Substitutions in an antibody Fv designed against a YlxR domain-containing protein

Target, a YlxR domain-containing protein from Eubacteriales (possibly one domain of it): MAEKRVPLRMCCVCRRYFPKNELFRVVKTPDGKIFLDDERGKTNGRGAYICKSEQCVAKCAKYKILNRQLGETDEEVYAELKDKI

Starting Fv, heavy chain (HC) and light chain (LC) variable domains: VH: EVQLVESGGGLVQPGGSLRLSCAASGFSISGYVIHWVRQAPGKGLEWVASILHEYDLISYADSVKGRFTISADTSKNTAYLQMNSLRAEDTAVYYCARATFFFSPGDDSQYEVIKYWGQGTLVTVSS VL: DIQMTQSPSSLSASVGDRVTITCRASQSISSLLAWYQQKPGKAPKLLIYSASTLQSGVPSRFSGSRSGTDFTLTISSLQPEDFATYYCQQYLTTPYTFGQGTKVEIK

The predicted pose of the binder on its target:
């Protein structure tokens, strides 16, 4: 019996489910700011999750998936995801 | 109103080919996961293939991999299942189905669940 | 692959009975399980998703629950229109898999 209790979330790129700690979280706060959340992933707001993989991060940037998920998202956010793989 | 209408089923000999169509209305097919799910006569449901055209995501069941090809034509708002090298065990009603999102704002959970189904098209593979 | 084992394969019950159908996943799928109803000659209809969330328009006599890898669909007071076959389906990962179905017959 595994004791793992990390909640699963869907990657908005590949549409598969992973433990939260295997995903980046990008958050839109109630005041409308959109940025890559910290490792805890608990910043108040609406989250979108992306696999920590080159394939998903590349597709995310190629198709501007965060713009669809959260709204207009600065290119710096996409670049930061790429840097942190 | 979301609708899916399958067509292209029929009788085909083993080793033959057939192309199924799934005409969608009420939504743009490119932005949603479309599944093919089949049901052999008197049997249960079996997932066959999925496509999310917008992100070029495609998956197949092992039983059809290499023989079936799922695709979409966004200009016709239609998904396709090209079935080659057909076998008797491919005999089934083939459903086209669309997933939809359910979102839980309390914990950021998203669920992508099949909700909309066509009425199916029968494929019979027999000598 | 994740196997979904459904029981019973069939049952027969009277109008008003409480009916319980069980589905076991071969490994953890969290709550990523849906229940479908299928009547003869018709496409399946979504009843429940996320193990226990009732789809809009589905009568409240239907409910779902989870205990570990065991999932239960309950019909609290069986009605004549509930004659159908019921399927569970996991949607955690491909290949997406269905239980083999439970045929409910009304006496």
């Amino acid at each position: 019996m595994a004791e793992k209790r990390v909640p699963l979330r869907m990657c908005c790129v590949c549409r598969r489910y992973f433990p939260k700690n295997e995903l980046f979280r990008v958050v839109k706060t109630p005041d409308g700011k959109i940025f890559l959340d910290d490792e805890r992933g608990k910043t108040n707001g609406r989250g979108a999750y992306i696999c920590k993989s080159e394939q998903c991060v590349a597709k995310c940037a190629k198709y501007k998936i965060l713009n669809r998920q959260l709204g207009e998202t600065d290119e710096e956010v996409y670049a930061e995801l790429k840097d942190k793989i | 109103e979301v609708q899916l209408v399958e067509s292209g089923g029929g009788l085909v000999q083993p080793g033959g080919s057939l192309r199924l169509s799934c005409a969608a209305s009420g939504f743009s097919i490119s932005g949603y996961v479309i599944h093919w799910v089949r049901q052999a006569p008197g049997k249960g449901l079996e997932w066959v293939a999925s496509i999310l055209h917008e992100y070029d995501l495609i998956s197949y069941a092992d039983s059809v991999k290499g023989r079936f090809t799922i695709s979409a034509d966004t200009s016709k708002n239609t998904a396709y299942l090209q079935m080659n090298s057909l076998r008797a065990e491919d005999t089934a009603v083939y459903y086209c189905a669309r997933a939809t999102f359910f979102f839980s704002p309390g914990d950021d959970s998203q669920y992508e669940v099949i909700k909309y189904w066509g009425q199916g098209t029968l494929v019979t593979v027999s000598s | 692959d994740i196997q979904m084992t459904q029981s019973p394969s069939s049952l027969s019950a009277s109008v008003g009975d409480r009916v319980t159908i069980t589905c076991r996943a071969s490994q953890s799928i969290s709550s990523l399980l849906a229940w479908y109803q299928q009547k003869p000659g018709k496409a399946p209809k979504l009843l429940i998703y996320s193990a226990s969330t009732l789809q809009s328009g589905v009568p409240s006599r239907f409910s779902g629950s989870r205990s570990g890898t065991d999932f239960t669909l309950t019909i609290s007071s069986l009605q004549p229109e509930d004659f159908a076959t019921y399927y569970c389906q996991q949607y955690l990962t491909t290949p997406y898999t269905f239980g083999q179905g439970t045929k409910v017959e009304i006496k």

The site is rich in basic residues. It spans strand residues of the target (L8, R9, M10, R15, Y17, R25, R46, G47, Y49), neighbouring loops that include C14, and helical residues such as K59, Y63, I65, R68 and Q69. In the starting design, CDR-H3 lies over the strands, CDR-H2 reaches the helical side, and LC leucines rest against target Y17. Numbering is sequential along each chain and follows no antibody scheme. All structures and effects described here are predictions from modelling, and none has been checked by experiment. Each variant is built on the running best, initially the starting design, and compared with it.

HC L57E/S59T is predicted to be deleterious. HC L57 in CDR-H2 packs against target C14, whereas HC S59 has no consistent contact, and the variant cannot be placed on the target with confidence. A carboxylate is plausibly a poor replacement for leucine against a cysteine, but the effects of the two substitutions cannot be separated. Neither is kept.

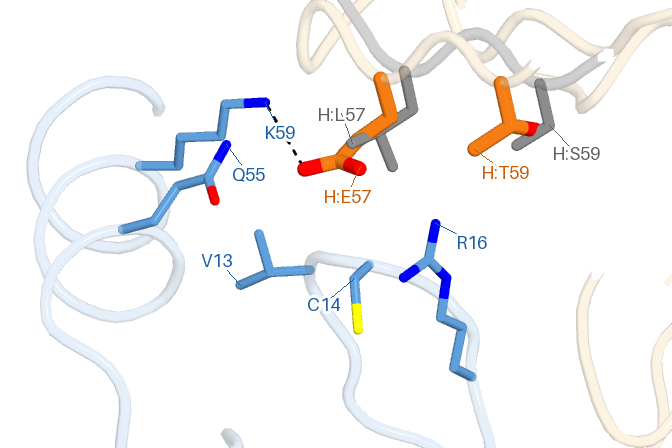
HC L57E/S59T near target V13, C14, R16, Q55 and K59, with old side chains in gray, new ones in orange and target residues in blue. Throughout, dashed lines are the polar contacts of just the one model drawn; the text counts only contacts that most of the models share.

HC F103Y, in CDR-H3, is predicted to be neutral. Both rings pack against target R46, and the added hydroxyl finds no evident partner. The starting design remains the running best.

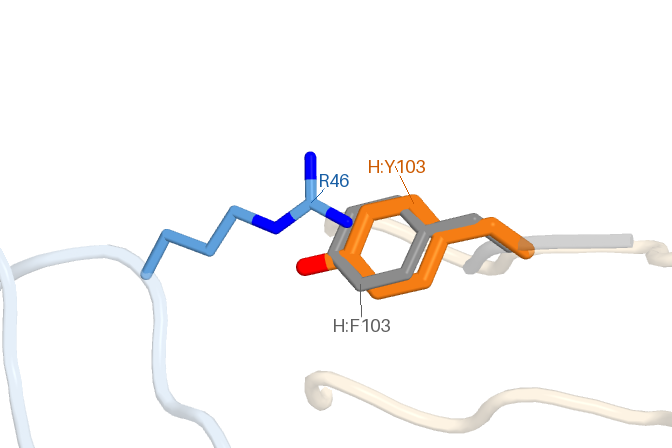
HC F103Y beside target R46.

For HC D56E/Q110T, the predicted effect is beneficial. In CDR-H2, the backbone hydrogen bond between HC D56 and target K59 gives way to a hydrogen bond from the longer E56 to target Y63. In CDR-H3, T110 retains the packing of Q110 on target M10 but loses its hydrogen bonds to target Y17 and Q69. Nearby, HC S109 and the backbone of HC D108 gain hydrogen bonds to target R9, while D108 stops packing on target Y49. The loop may be settling more favorably against R9, although neither substitution can be credited alone. This variant becomes the running best.

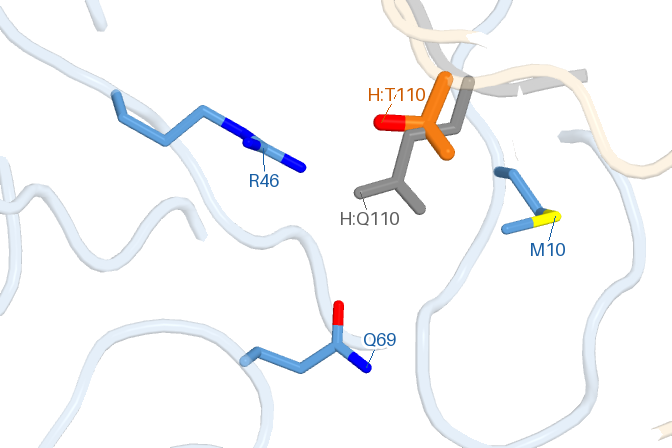
HC Q110T with target M10, R46 and Q69.

HC L52Y is predicted to be strongly deleterious. The CDR-H2 leucine packs on target R15, and with tyrosine in its place the model finds no reliable binding arrangement. HC F101 and E112 also converge on R15, so there may be too little room for a larger, rigid ring. Leucine is retained.

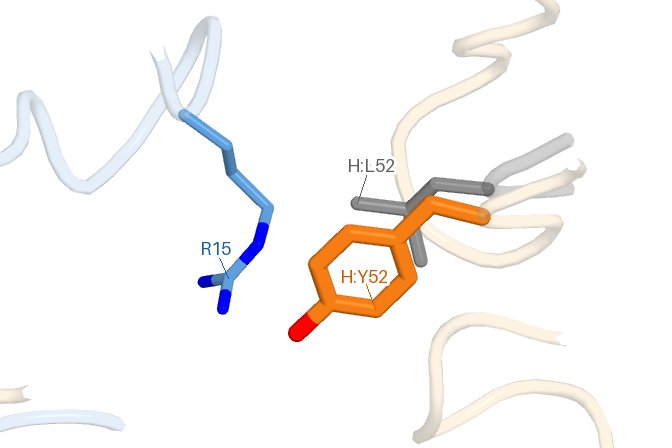
HC L52Y next to target R15.

The CDR-H3 substitution HC Y111T is predicted to be beneficial. The tyrosine only grazes target Y17, whereas the smaller threonine packs against it. HC D108 also gains packing on target R46, and HC S109 exchanges its hydrogen bond to target R9 for a packing contact. A compact, β-branched residue may let the loop sit closer to the strands. T111 joins E56 and T110 in the running best.

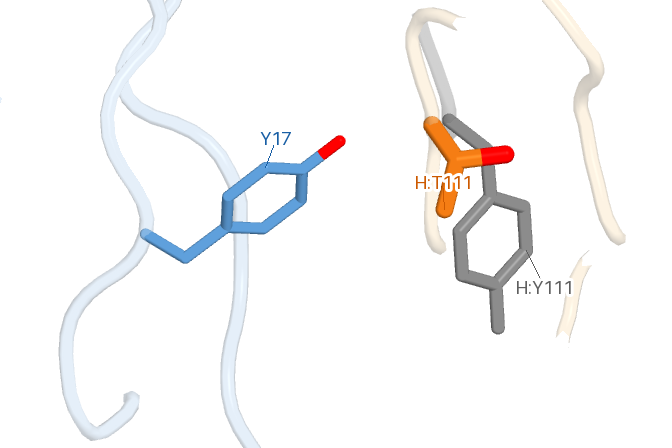
HC Y111T alongside target Y17.

With LC L92F, in CDR-L3, the prediction is strongly deleterious. The leucine packs on target Y17, and the phenylalanine reaches both Y17 and target L8. The backbone of HC G31 also gains a hydrogen bond to target R68. However, HC E112 loses its packing on target R15 and its backbone hydrogen bond to Y17, and HC D108 no longer packs on target R46. The larger ring appears to shift the Fv, gaining peripheral contacts at the expense of central ones. It is not carried forward.

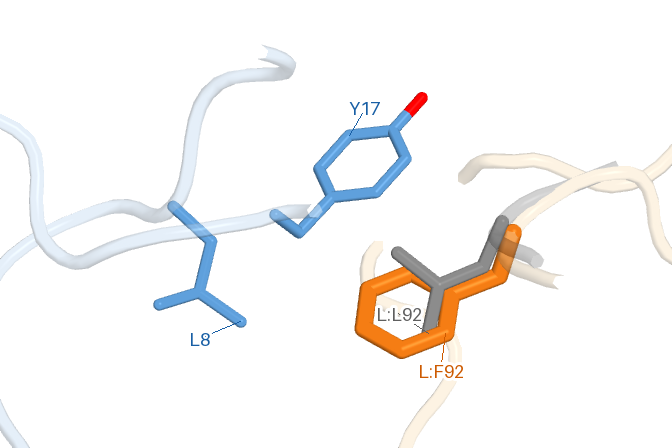
LC L92F with target L8 and Y17, the previous binder superposed on the new pose.

HC F103Y, now made on the D56E/Q110T/Y111T background, is predicted to be beneficial. Tyrosine packs on target R46 just as phenylalanine does, so the contacts do not explain the gain. The contrast with the earlier neutral result may reflect the altered CDR-H3 around it, or simply variation between predictions. Y103 enters the running best.

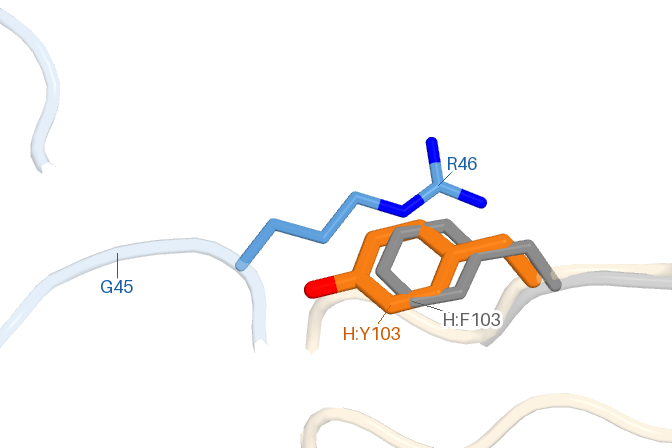
HC F103Y against target G45 and R46.

HC Y103Q is predicted to be strongly deleterious. Unlike tyrosine, glutamine makes only marginal contact with target R46. HC D108 rearranges too, losing its packing on R46 and its backbone hydrogen bond to target R9, while gaining a salt bridge to R9 and packing on target G47 and Y49. These gains evidently do not compensate. An aromatic face suits arginine, offering both a broad surface and possible cation–π attraction, which a flexible amide probably cannot match. Tyrosine stays.

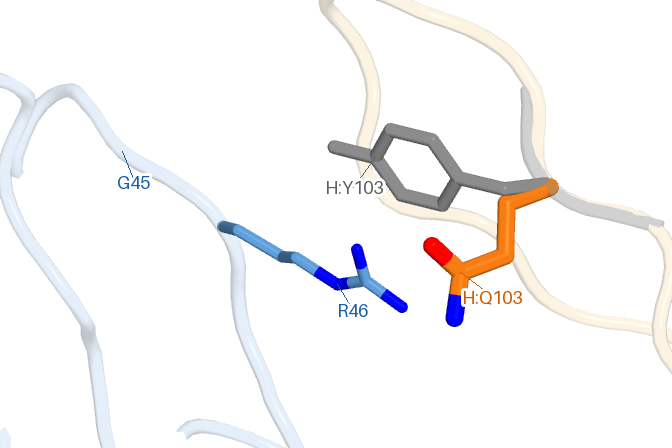
HC Y103Q near target G45 and R46.

The combination of HC E112L and LC Y91T is predicted to be strongly deleterious. HC E112 in CDR-H3 forms a salt bridge with target R15, packs on target M10 and R15, and hydrogen-bonds through its backbone to target Y17. LC Y91 in CDR-L3 merely brushes Y17. The variant yields no trustworthy model of the complex. Loss of the salt bridge is a likely cause, but Y91 could also support the neighbouring loops, and neither substitution is examined alone. Both are discarded.

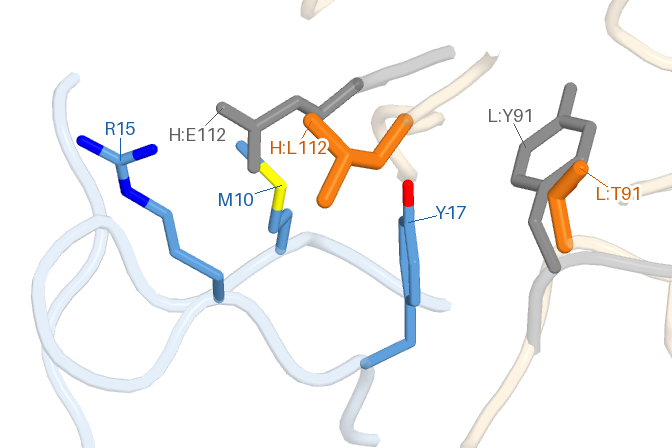
HC E112L and LC Y91T with target M10, R15 and Y17, the variant superposed on the pose of the earlier design.

LC S31D is predicted to be neutral. Neither serine nor aspartate at this CDR-L1 position makes a persistent contact, so the added charge seems too remote to benefit from the basic site. The running best is unchanged.

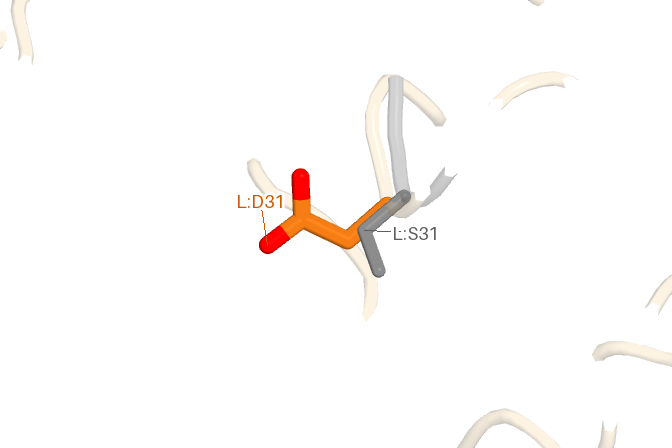
LC S31D, with no target residue close enough to be shown.

For HC G31S, in CDR-H1, the predicted effect is neutral. Glycine and serine both lie at the fringe of target R68, and the small side chain adds no firm interaction. Glycine is kept.

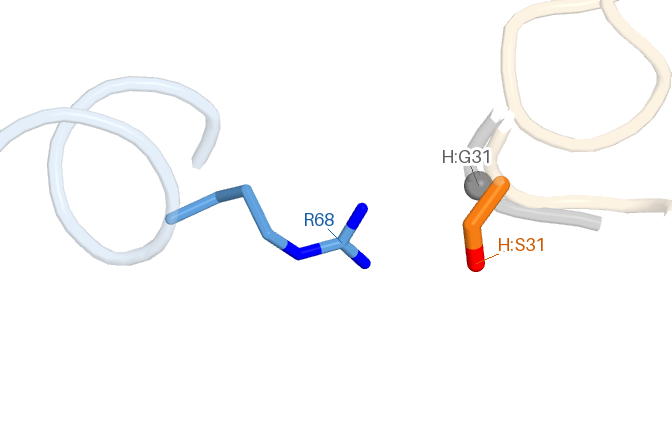
HC G31S near target R68.

HC F101L is predicted to be neutral. The CDR-H3 phenylalanine packs on target M10 and R15, whereas leucine only skims them. This packing thus seems less important than its central location suggests, at least while a hydrophobic side chain remains. The running best retains F101.

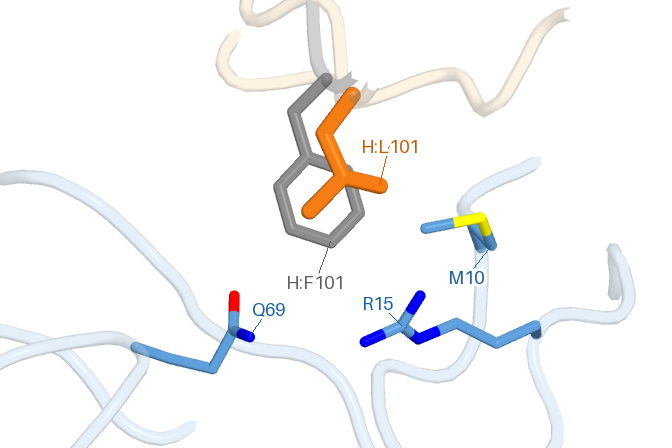
HC F101L with target M10, R15 and Q69.

HC Y103G gives a strongly deleterious prediction. Removing the side chain abolishes this position's contact with target R46, and the losses spread along CDR-H3: HC D107 gives up its backbone hydrogen bond to target R9, HC S109 its packing on R9, and HC D108 its packing on R46. Together with the glutamine variant, this suggests that the ring helps hold the loop in place, with the flexibility of glycine perhaps adding to the cost. The substitution is rejected.

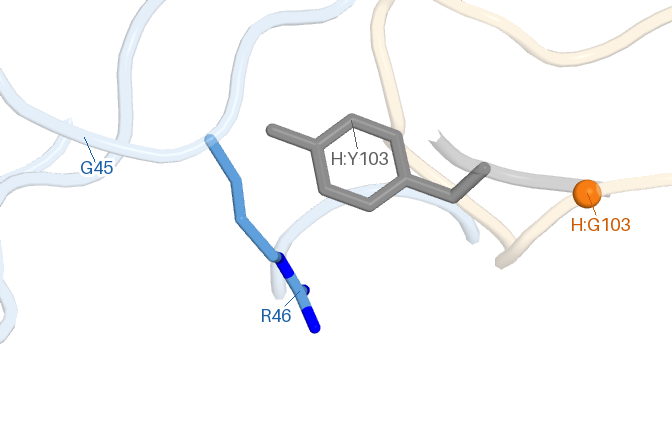
HC Y103G beside target G45 and R46.

In CDR-L1, LC L32V is predicted to be deleterious. Valine still packs on target Y17, so no lost contact accounts for the result. The shorter side chain may cover the ring less fully. Leucine remains in the running best.

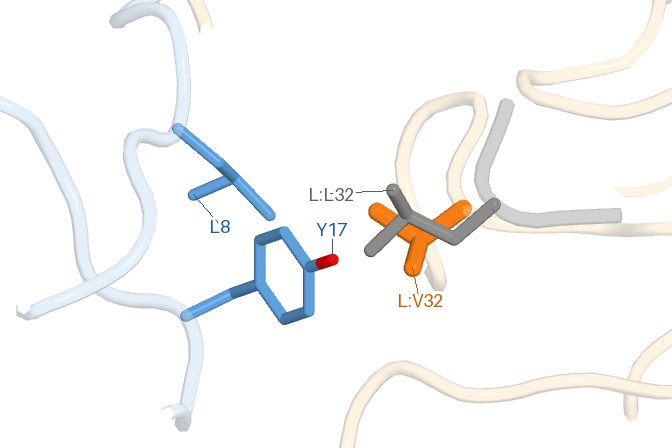
LC L32V with target L8 and Y17.

HC G31E is predicted to be neutral. Although glutamate could in principle pair with target R68, it stays in glancing contact, as glycine and serine do. R68 already forms a salt bridge with HC E54, which may leave little for another acid to gain. The substitution is not adopted.

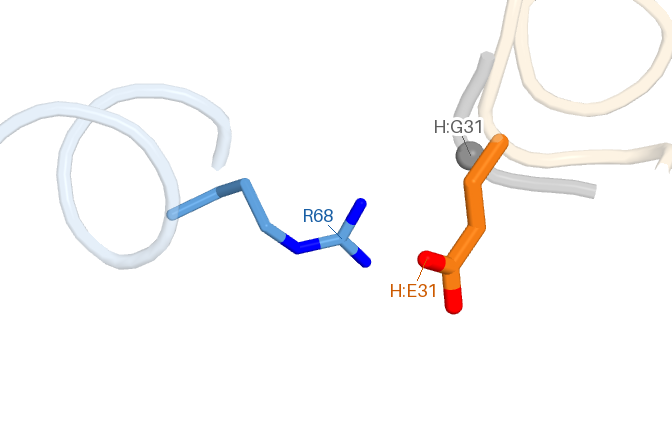
HC G31E near target R68.

The best design overall carries HC D56E/F103Y/Q110T/Y111T and an unchanged LC. It is predicted to be a large improvement on the starting design, and its interface is modelled with confidence.

Final Fv: VH: EVQLVESGGGLVQPGGSLRLSCAASGFSISGYVIHWVRQAPGKGLEWVASILHEYELISYADSVKGRFTISADTSKNTAYLQMNSLRAEDTAVYYCARATFFYSPGDDSTTEVIKYWGQGTLVTVSS VL: DIQMTQSPSSLSASVGDRVTITCRASQSISSLLAWYQQKPGKAPKLLIYSASTLQSGVPSRFSGSRSGTDFTLTISSLQPEDFATYYCQQYLTTPYTFGQGTKVEIK

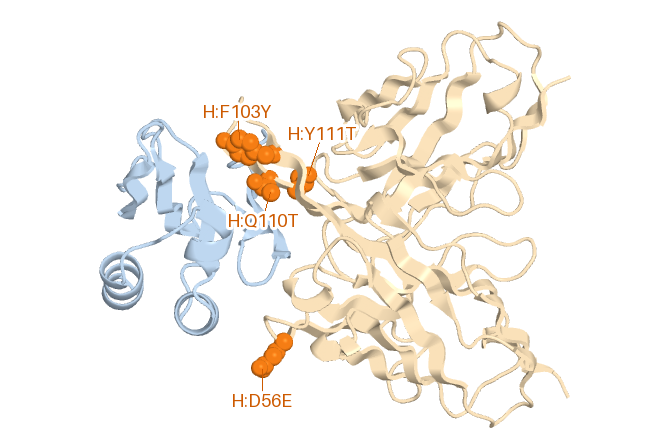
The final complex, with the target in pale blue, the Fv in pale orange and side chains that differ from the starting design as orange spheres.

The predictions favor a binder that meets this target's arginines with well-placed acids and packing side chains. CDR-H3 carries much of the interface. HC D108 pairs with target R25 and hydrogen-bonds to target G47 and Y49, HC E112 pairs with target R15, and the HC D107–S109 segment lies against target R9. HC 103 needs an aromatic ring against target R46, with tyrosine preferred in the later background. Threonine is favored at HC 111 and, in combination with HC E56, at HC 110, although neither threonine is a steady contact in the final model. On the helical side, HC E54 pairs with target R68, HC Y55 packs on target Y63 and I65, and HC E56 hydrogen-bonds to Y63; the roles of E54 and Y55, like that of D108, are inferred from contacts alone.

Leucine is the favored size at HC 52 against target R15, and at LC 32 and LC 92 against target Y17. The predictions argue against aromatic rings at HC 52 and LC 92, shortening LC 32 and removing the ring at HC 103. Less directly, since the evidence comes from paired substitutions, they caution against charging HC L57 beside target C14 or removing the acid at HC 112. HC 101 tolerates leucine, and extra acids at the peripheral HC 31 and LC 31 bring no predicted gain, so negative charge appears useful only where it has a specific partner.